The surface this nanobody covers on its target, a bacterial histidine phosphatase family protein, is a hydrophobic patch formed by a helix and a neighboring strand, with acidic side chains around its rim.

Target sequence: MRIVLIRHGETEWNRIRRFQGRSDIPLNERGKEQVRALAEVLKNEHVAALYTSPLTRAVETALIIGTYHPAAPLLLEEGFVEMDLGEFDGMDAAHWAEHHAEFMKQWIKSPGVLQMPGGESLAQVQARAVASLKRIIQAHGAGESLLVCSHNFVILTLLCHAFHRPLDEFRTLKQDTAAFSTLTVSADGTLAVETLNERSHLRA

Starting nanobody: EVQLVESGGGLVQPGRSLTLSCAASGFTVRRSVMGWYRQAPGKQRELVAAIVRENTYYADSVKGRFTISRDNAKNSIYLQMNSLRPEDTALYYCAAQLVGPQKQYWGQGTQVTVSS

Predicted starting complex, target first:
Amino acid sequence: MRIVLIRHGETEWNRIRRFQGRSDIPLNERGKEQVRALAEVLKNEHVAALYTSPLTRAVETALIIGTYHPAAPLLLEEGFVEMDLGEFDGMDAAHWAEHHAEFMKQWIKSPGVLQMPGGESLAQVQARAVASLKRIIQAHGAGESLLVCSHNFVILTLLCHAFHRPLDEFRTLKQDTAAFSTLTVSADGTLAVETLNERSHLRA
Amino acid sequence: EVQLVESGGGLVQPGRSLTLSCAASGFTVRRSVMGWYRQAPGKQRELVAAIVRENTYYADSVKGRFTISRDNAKNSIYLQMNSLRPEDTALYYCAAQLVGPQKQYWGQGTQVTVSS
Repeated sequence: MRIVLIRHGETEWNRIRRFQGRSDIPLNERGKEQVRALAEVLKNEHVAALYTSPLTRAVETALIIGTYHPAAPLLLEEGFVEMDLGEFDGMDAAHWAEHHAEFMKQWIKSPGVLQMPGGESLAQVQARAVASLKRIIQAHGAGESLLVCSHNFVILTLLCHAFHRPLDEFRTLKQDTAAFSTLTVSADGTLAVETLNERSHLRA
Repeated sequence: EVQLVESGGGLVQPGRSLTLSCAASGFTVRRSVMGWYRQAPGKQRELVAAIVRENTYYADSVKGRFTISRDNAKNSIYLQMNSLRPEDTALYYCAAQLVGPQKQYWGQGTQVTVSS
């Protein structure tokens, strides 16, 4: 079984470096172009299902890809929704770095269990994302490929899980918008990372 | 109970228009991914159009001719089909993807036949 982890295409808030968690921002025009290019790369994948975060930017990504996979159901998975950034949602990254320096120091030092004010920690995101992934694996056969459209922190916490890497090291991993990483699932349920942050279909 | 009821299909000449309707009950269309799919005889079911929040998506074969829309007050979606062609002949389905239940919900379908 193969699982393709896809980060949604670019949004306007990505372009202007504004934090987006649960805020429901759609793809911008460049994001749609990125996802069309991604869809061409994935058009020959034998896809059994497309799972997506319910947030608009992820659903739009899944819909564009799904035009090449008409027999595959598109299924919403709440466990793949982006990290709840709480009070930081919608904040400009430069403003955040300037006005929340003490929080930023803790975020750099020990991000795994650090709680976003009014939001989640990476540990909470990982727990729900891994639970959803395990349930999805059990629902499908060994020879099938699954697409998962989700977000930065969800994908990075899943990759940490697959690598057996602590969440405090999540920044050693990267997942660009409209890029994908591929997991394989062994007969015993063991996850392995086959490809990481594949982005050759994207323009600079 | 989730229900989707399509209507508005029929026999129409090439170049003419039809409007399909899908009335939903048991959930709110505004908070769902709603779509129109079609299946011609002997072919796989294919996505025709979808709407999520304020954004619409179309298969290349219908882009510029078909328009999906949503009426939240009537809890319904529509497909305006203009410049119909014989290859648009199919059984058209309304579909919904809801958060929580891990399945797609389908209507019974409405037949569209484009022939002289």

All structures and outcomes here are computed, and nothing has been measured in an assay. Numbering runs sequentially along each chain, not by an antibody scheme.

At the start, the binder's V33, A50 and V52 lie over target V59, L63 and L76. In CDR2, R53 forms a salt bridge with target D24, while N55 and Y57 hydrogen-bond to target E60. CDR3 follows the target strand around L74 and L76. Every mutation is in the binder and is made on the template, meaning the best design so far.

N55S gives a much higher predicted affinity and becomes the template. Serine keeps the hydrogen bond to target E60 without asparagine's packing against it, and the binder's Y57 lets go of E60 and meets target T67. The shorter side chain may make the same bond with less crowding.

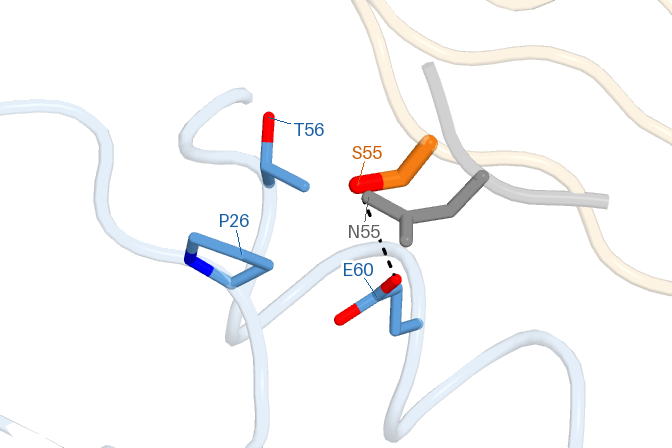
N55S, with the old side chain in gray, the new one in orange, and target P26, T56 and E60 in blue. In every panel, a dashed line is a polar contact in that particular model; the text follows the consensus of the predictions, so the two can differ.

S55W is expected to hurt, so serine stays. Tryptophan still hydrogen-bonds to target E60 and adds packing against T56, E60 and L63. However, the binder's A50, Y57 and V99 lose their contacts with target L63, T67 and P54, respectively. The indole seems to gain its local contacts at the expense of the wider fit.

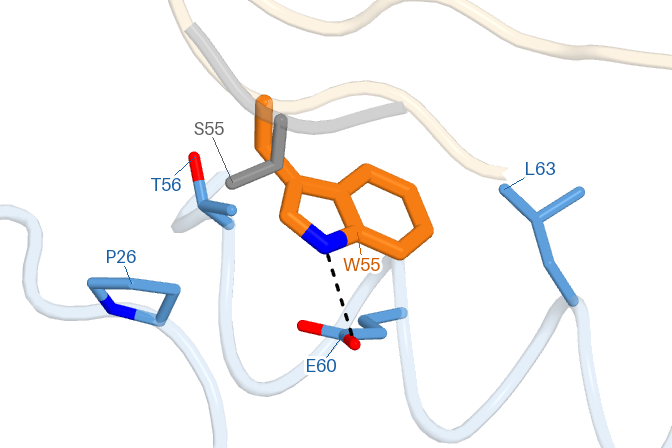
S55W beside target P26, T56, E60 and L63.

With Y57L, predicted binding is greatly improved, and the mutation is carried forward. Tyrosine lies against target I64 and T67, whereas leucine sits on L63 and I64. A compact aliphatic group plausibly suits this aliphatic stretch of helix. The binder's A50 loses its packing on target L63, and its K63 is no longer close to target R36, which may ease a repulsion.

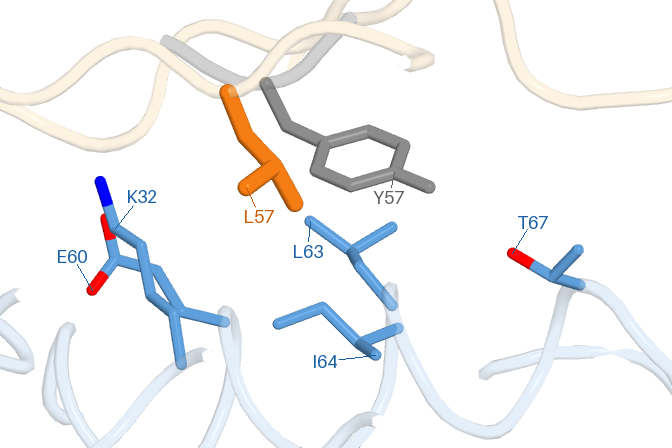
Y57L with target K32, E60, L63, I64 and T67.

K103F is far inferior by the score and is dropped. The CDR3 lysine only grazes target L75, and the mutant cannot be placed reliably on the target. So slight a contact does not explain so large a loss.

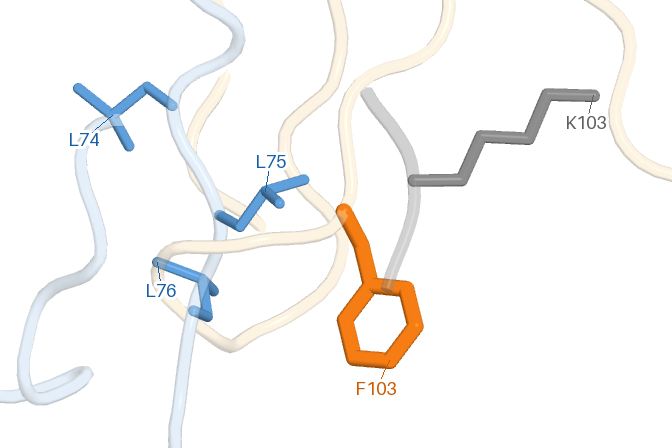
K103F laid onto the earlier design's pose, near target L74, L75 and L76.

Together, R30S and G100Y are expected to help, and both enter the template. Neither position, in CDR1 and CDR3 respectively, touches the target consistently before or after. The gains appear elsewhere: the binder's L57 reaches target K32, and its Q102 packs against target L75 and hydrogen-bonds to R135. An indirect effect on loop conformation is plausible, but neither mutation can be credited alone.

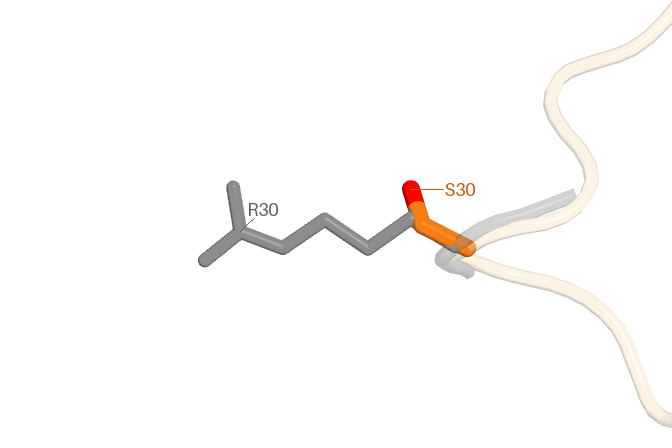
R30S, with no target residue close enough to be drawn.

Predicted affinity is lower for Q102N, and glutamine is retained. Asparagine keeps the packing on target L75 and L76 and the bond to the L76 backbone, but loses glutamine's contact with Y51 and its hydrogen bonds to E77 and R135. Being a methylene shorter, it probably cannot span the site. The binder's V33 and V99 also lose contacts, and gains elsewhere, including a salt bridge from its K63 to target E29, do not compensate.

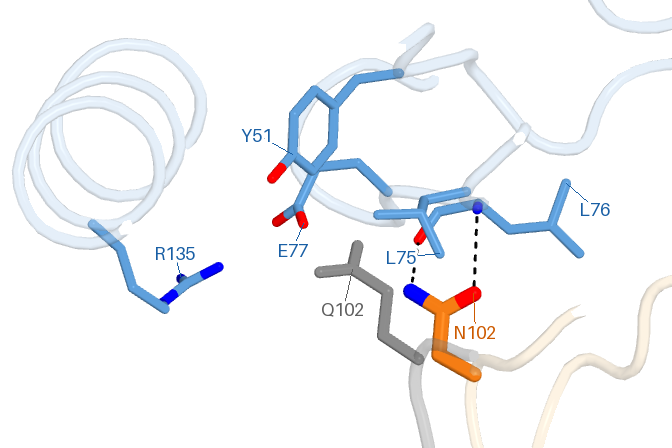
Q102N among target Y51, L75, L76, E77 and R135.

S55Y sharply reduces predicted binding and is not kept. Serine hydrogen-bonds to target E60, while the tyrosine mutant has no dependable pose to inspect. Aromatic rings appear to fit poorly here, although bulk alone cannot be the whole story, since the larger tryptophan does find a pose on an earlier template.

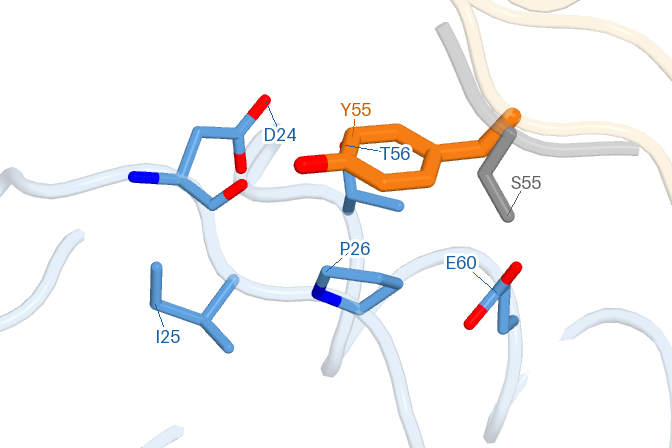
S55Y superimposed on the earlier design's pose, with target D24, I25, P26, T56 and E60.

The double mutant R53L and S55R has a much lower predicted affinity, leaving the template as it is. It replaces the binder's partners for both target D24 and E60, and no convincing complex emerges. Arginine might seem a natural match for that glutamate, but its effect cannot be separated from the removal of the neighboring salt bridge.

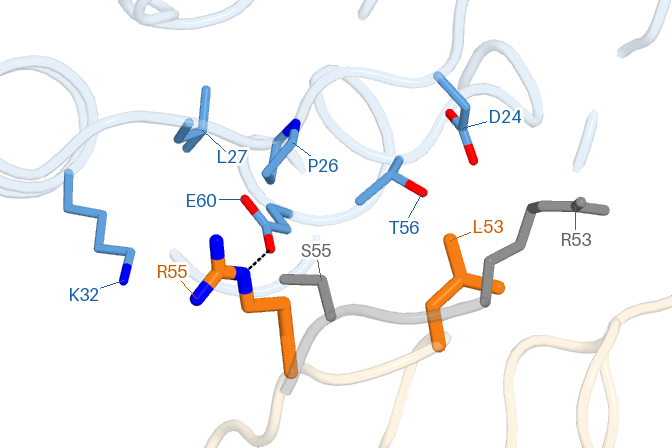
S55R and R53L with target D24, P26, L27, K32, T56 and E60.

L98R with Q104E is expected to hurt badly, and both are discarded. In the template, L98 just brushes target L76 and Q104 hydrogen-bonds to the backbone of target L74. The mutant's placement is uncertain. Glutamate lacks glutamine's hydrogen-bond donor, and arginine brings charge near a hydrophobic strand, so either could be responsible.

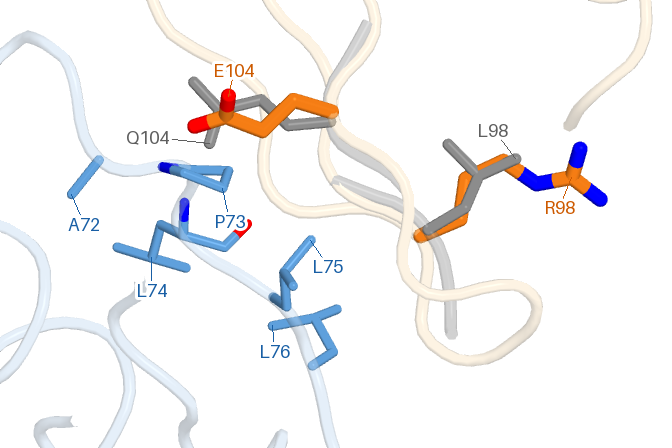
Q104E and L98R laid onto the earlier design's pose, along target A72, P73, L74, L75 and L76.

V99D is inferior by the score, so valine remains. Valine rests against target L76 and E78. Aspartate keeps the L76 contact but puts its carboxylate near that of E78, and repulsion at this acidic rim is the likely cost.

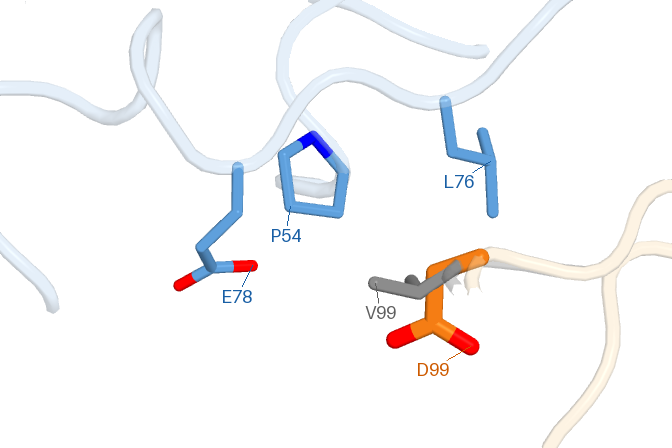
V99D next to target P54, L76 and E78.

Predicted binding is reduced by L57W, which is set aside. Leucine contacts target K32, L63 and I64, while tryptophan lies on I64 and T67, just as tyrosine does in the earlier template. Both aromatics miss target L63 in these comparisons, suggesting that leucine's shape fits the helix better than a broad ring.

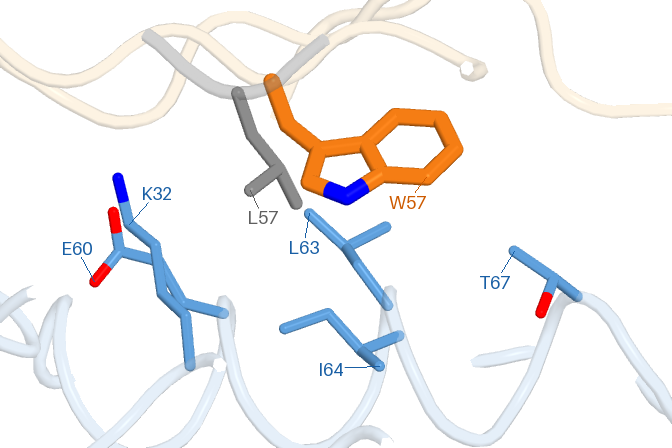
L57W against target K32, E60, L63, I64 and T67.

Combining R53D and L57I lowers predicted affinity, and neither is taken up. Aspartate turns the salt bridge with target D24 into a meeting of like charges. Isoleucine keeps target I64 but trades K32 and L63 for E60, and the binder's K63 again approaches target R36. Any of these changes could contribute.

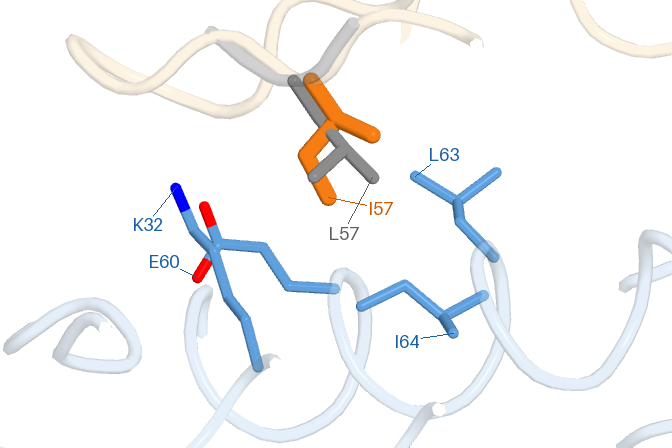
L57I with target K32, E60, L63 and I64.

A50P is expected to hurt considerably, and alanine stays. Alanine makes only glancing contact with target L63; proline packs against it, but the whole pose shifts. The binder's V33 leaves target V59 and gains L74, its R53 picks up target P54, and framework Q44 and L47 lose target P70 and L63. Proline, with its constrained ring and missing amide hydrogen, may distort the strand leading into CDR2.

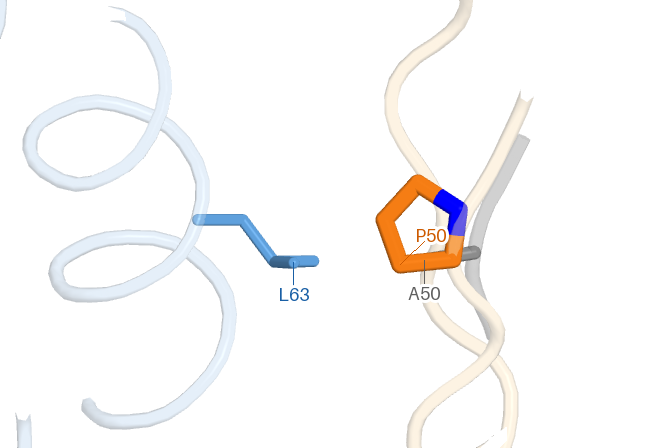
A50P near target L63, with the old binder laid onto the new pose.

R53S with Q97Y leaves predicted binding essentially unchanged, and the template stands. Serine gives up the salt bridge and only skims target D24 and T56. Tyrosine covers target L74 and L76 as glutamine does, while the binder's V33 loses target L76. Either both mutations are tolerated or their effects offset each other.

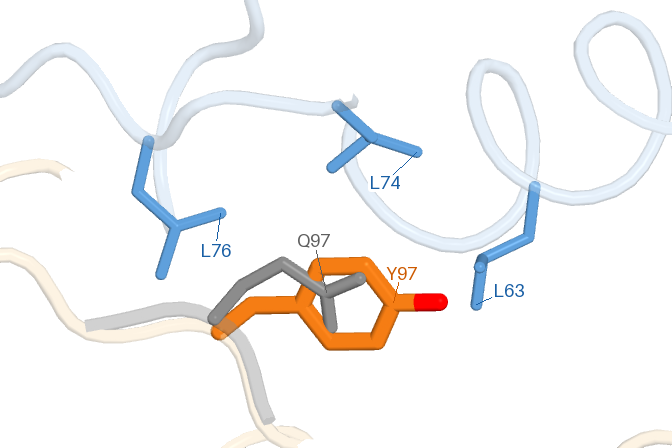
Q97Y over target L63, L74 and L76.

The pair V33Y and T56D is about level with the template by the score and is not adopted. Tyrosine preserves valine's contacts with target V59 and L76, and adds packing on P54 and a hydrogen bond to its backbone. Binder position 56 stays at the fringe of target K32 and E60. The added contacts bring no net benefit in this pairing.

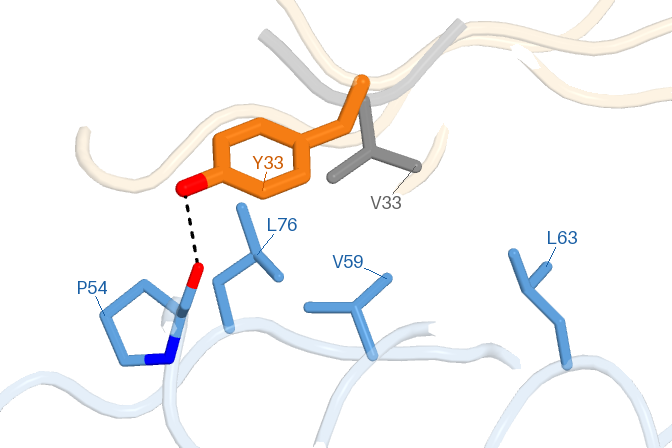
V33Y among target P54, V59, L63 and L76.

For R53H, predicted affinity is about the same, so arginine is kept. Histidine loses the salt bridge to target D24 and only lightly touches D24, P54 and T56. This single mutation suggests that the bridge contributes little on balance, perhaps because water competes well for charges at the rim.

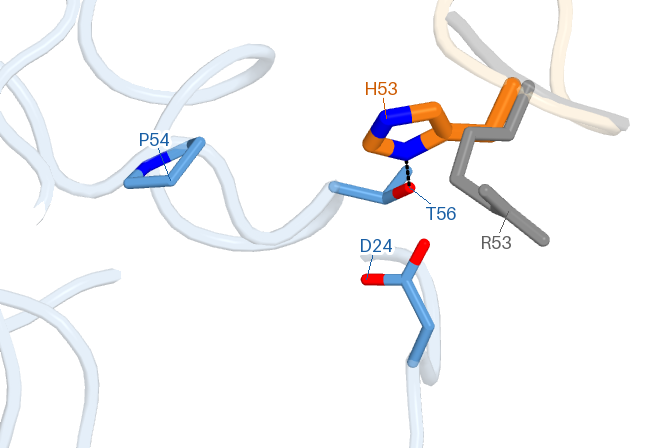
R53H beside target D24, P54 and T56.

The best design overall carries R30S, N55S, Y57L and G100Y. Its predicted affinity is much higher than that of the start, and its interface is modelled with confidence.

Final sequence: EVQLVESGGGLVQPGRSLTLSCAASGFTVSRSVMGWYRQAPGKQRELVAAIVRESTLYADSVKGRFTISRDNAKNSIYLQMNSLRPEDTALYYCAAQLVYPQKQYWGQGTQVTVSS

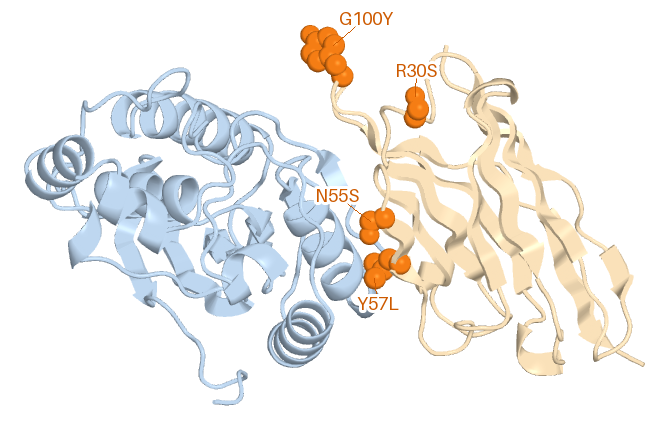
The whole final complex, with the target in pale blue, the binder in pale orange, and the side chains that differ from the start as orange spheres.

Against the target's helix, the predictions favor compact side chains in CDR2: serine at 55 to hydrogen-bond with target E60, and leucine at 57 to cover target K32, L63 and I64. The binder's V33, L47 and V52 complete the hydrophobic cover over target V59, L63 and L76. Along the strand, they favor a long polar side chain at binder position 102, where glutamine reaches target E77, R135 and the L76 backbone, and a nonpolar one at 99. The binder's Q97 and Q104 hold the strand around target L74, and its S30 and Y100 are favored as a pair despite making no steady contact.

Binder position 53 can do without its salt bridge, and 33 and 97 accept tyrosine in the pairings tried. The predictions disfavor aromatics at 55 and 57, proline at 50, phenylalanine at 103, R98 combined with E104, and an acid facing target E78. Added local contact is not enough on this surface, so each side chain is best judged by how the rest of the interface sits around it.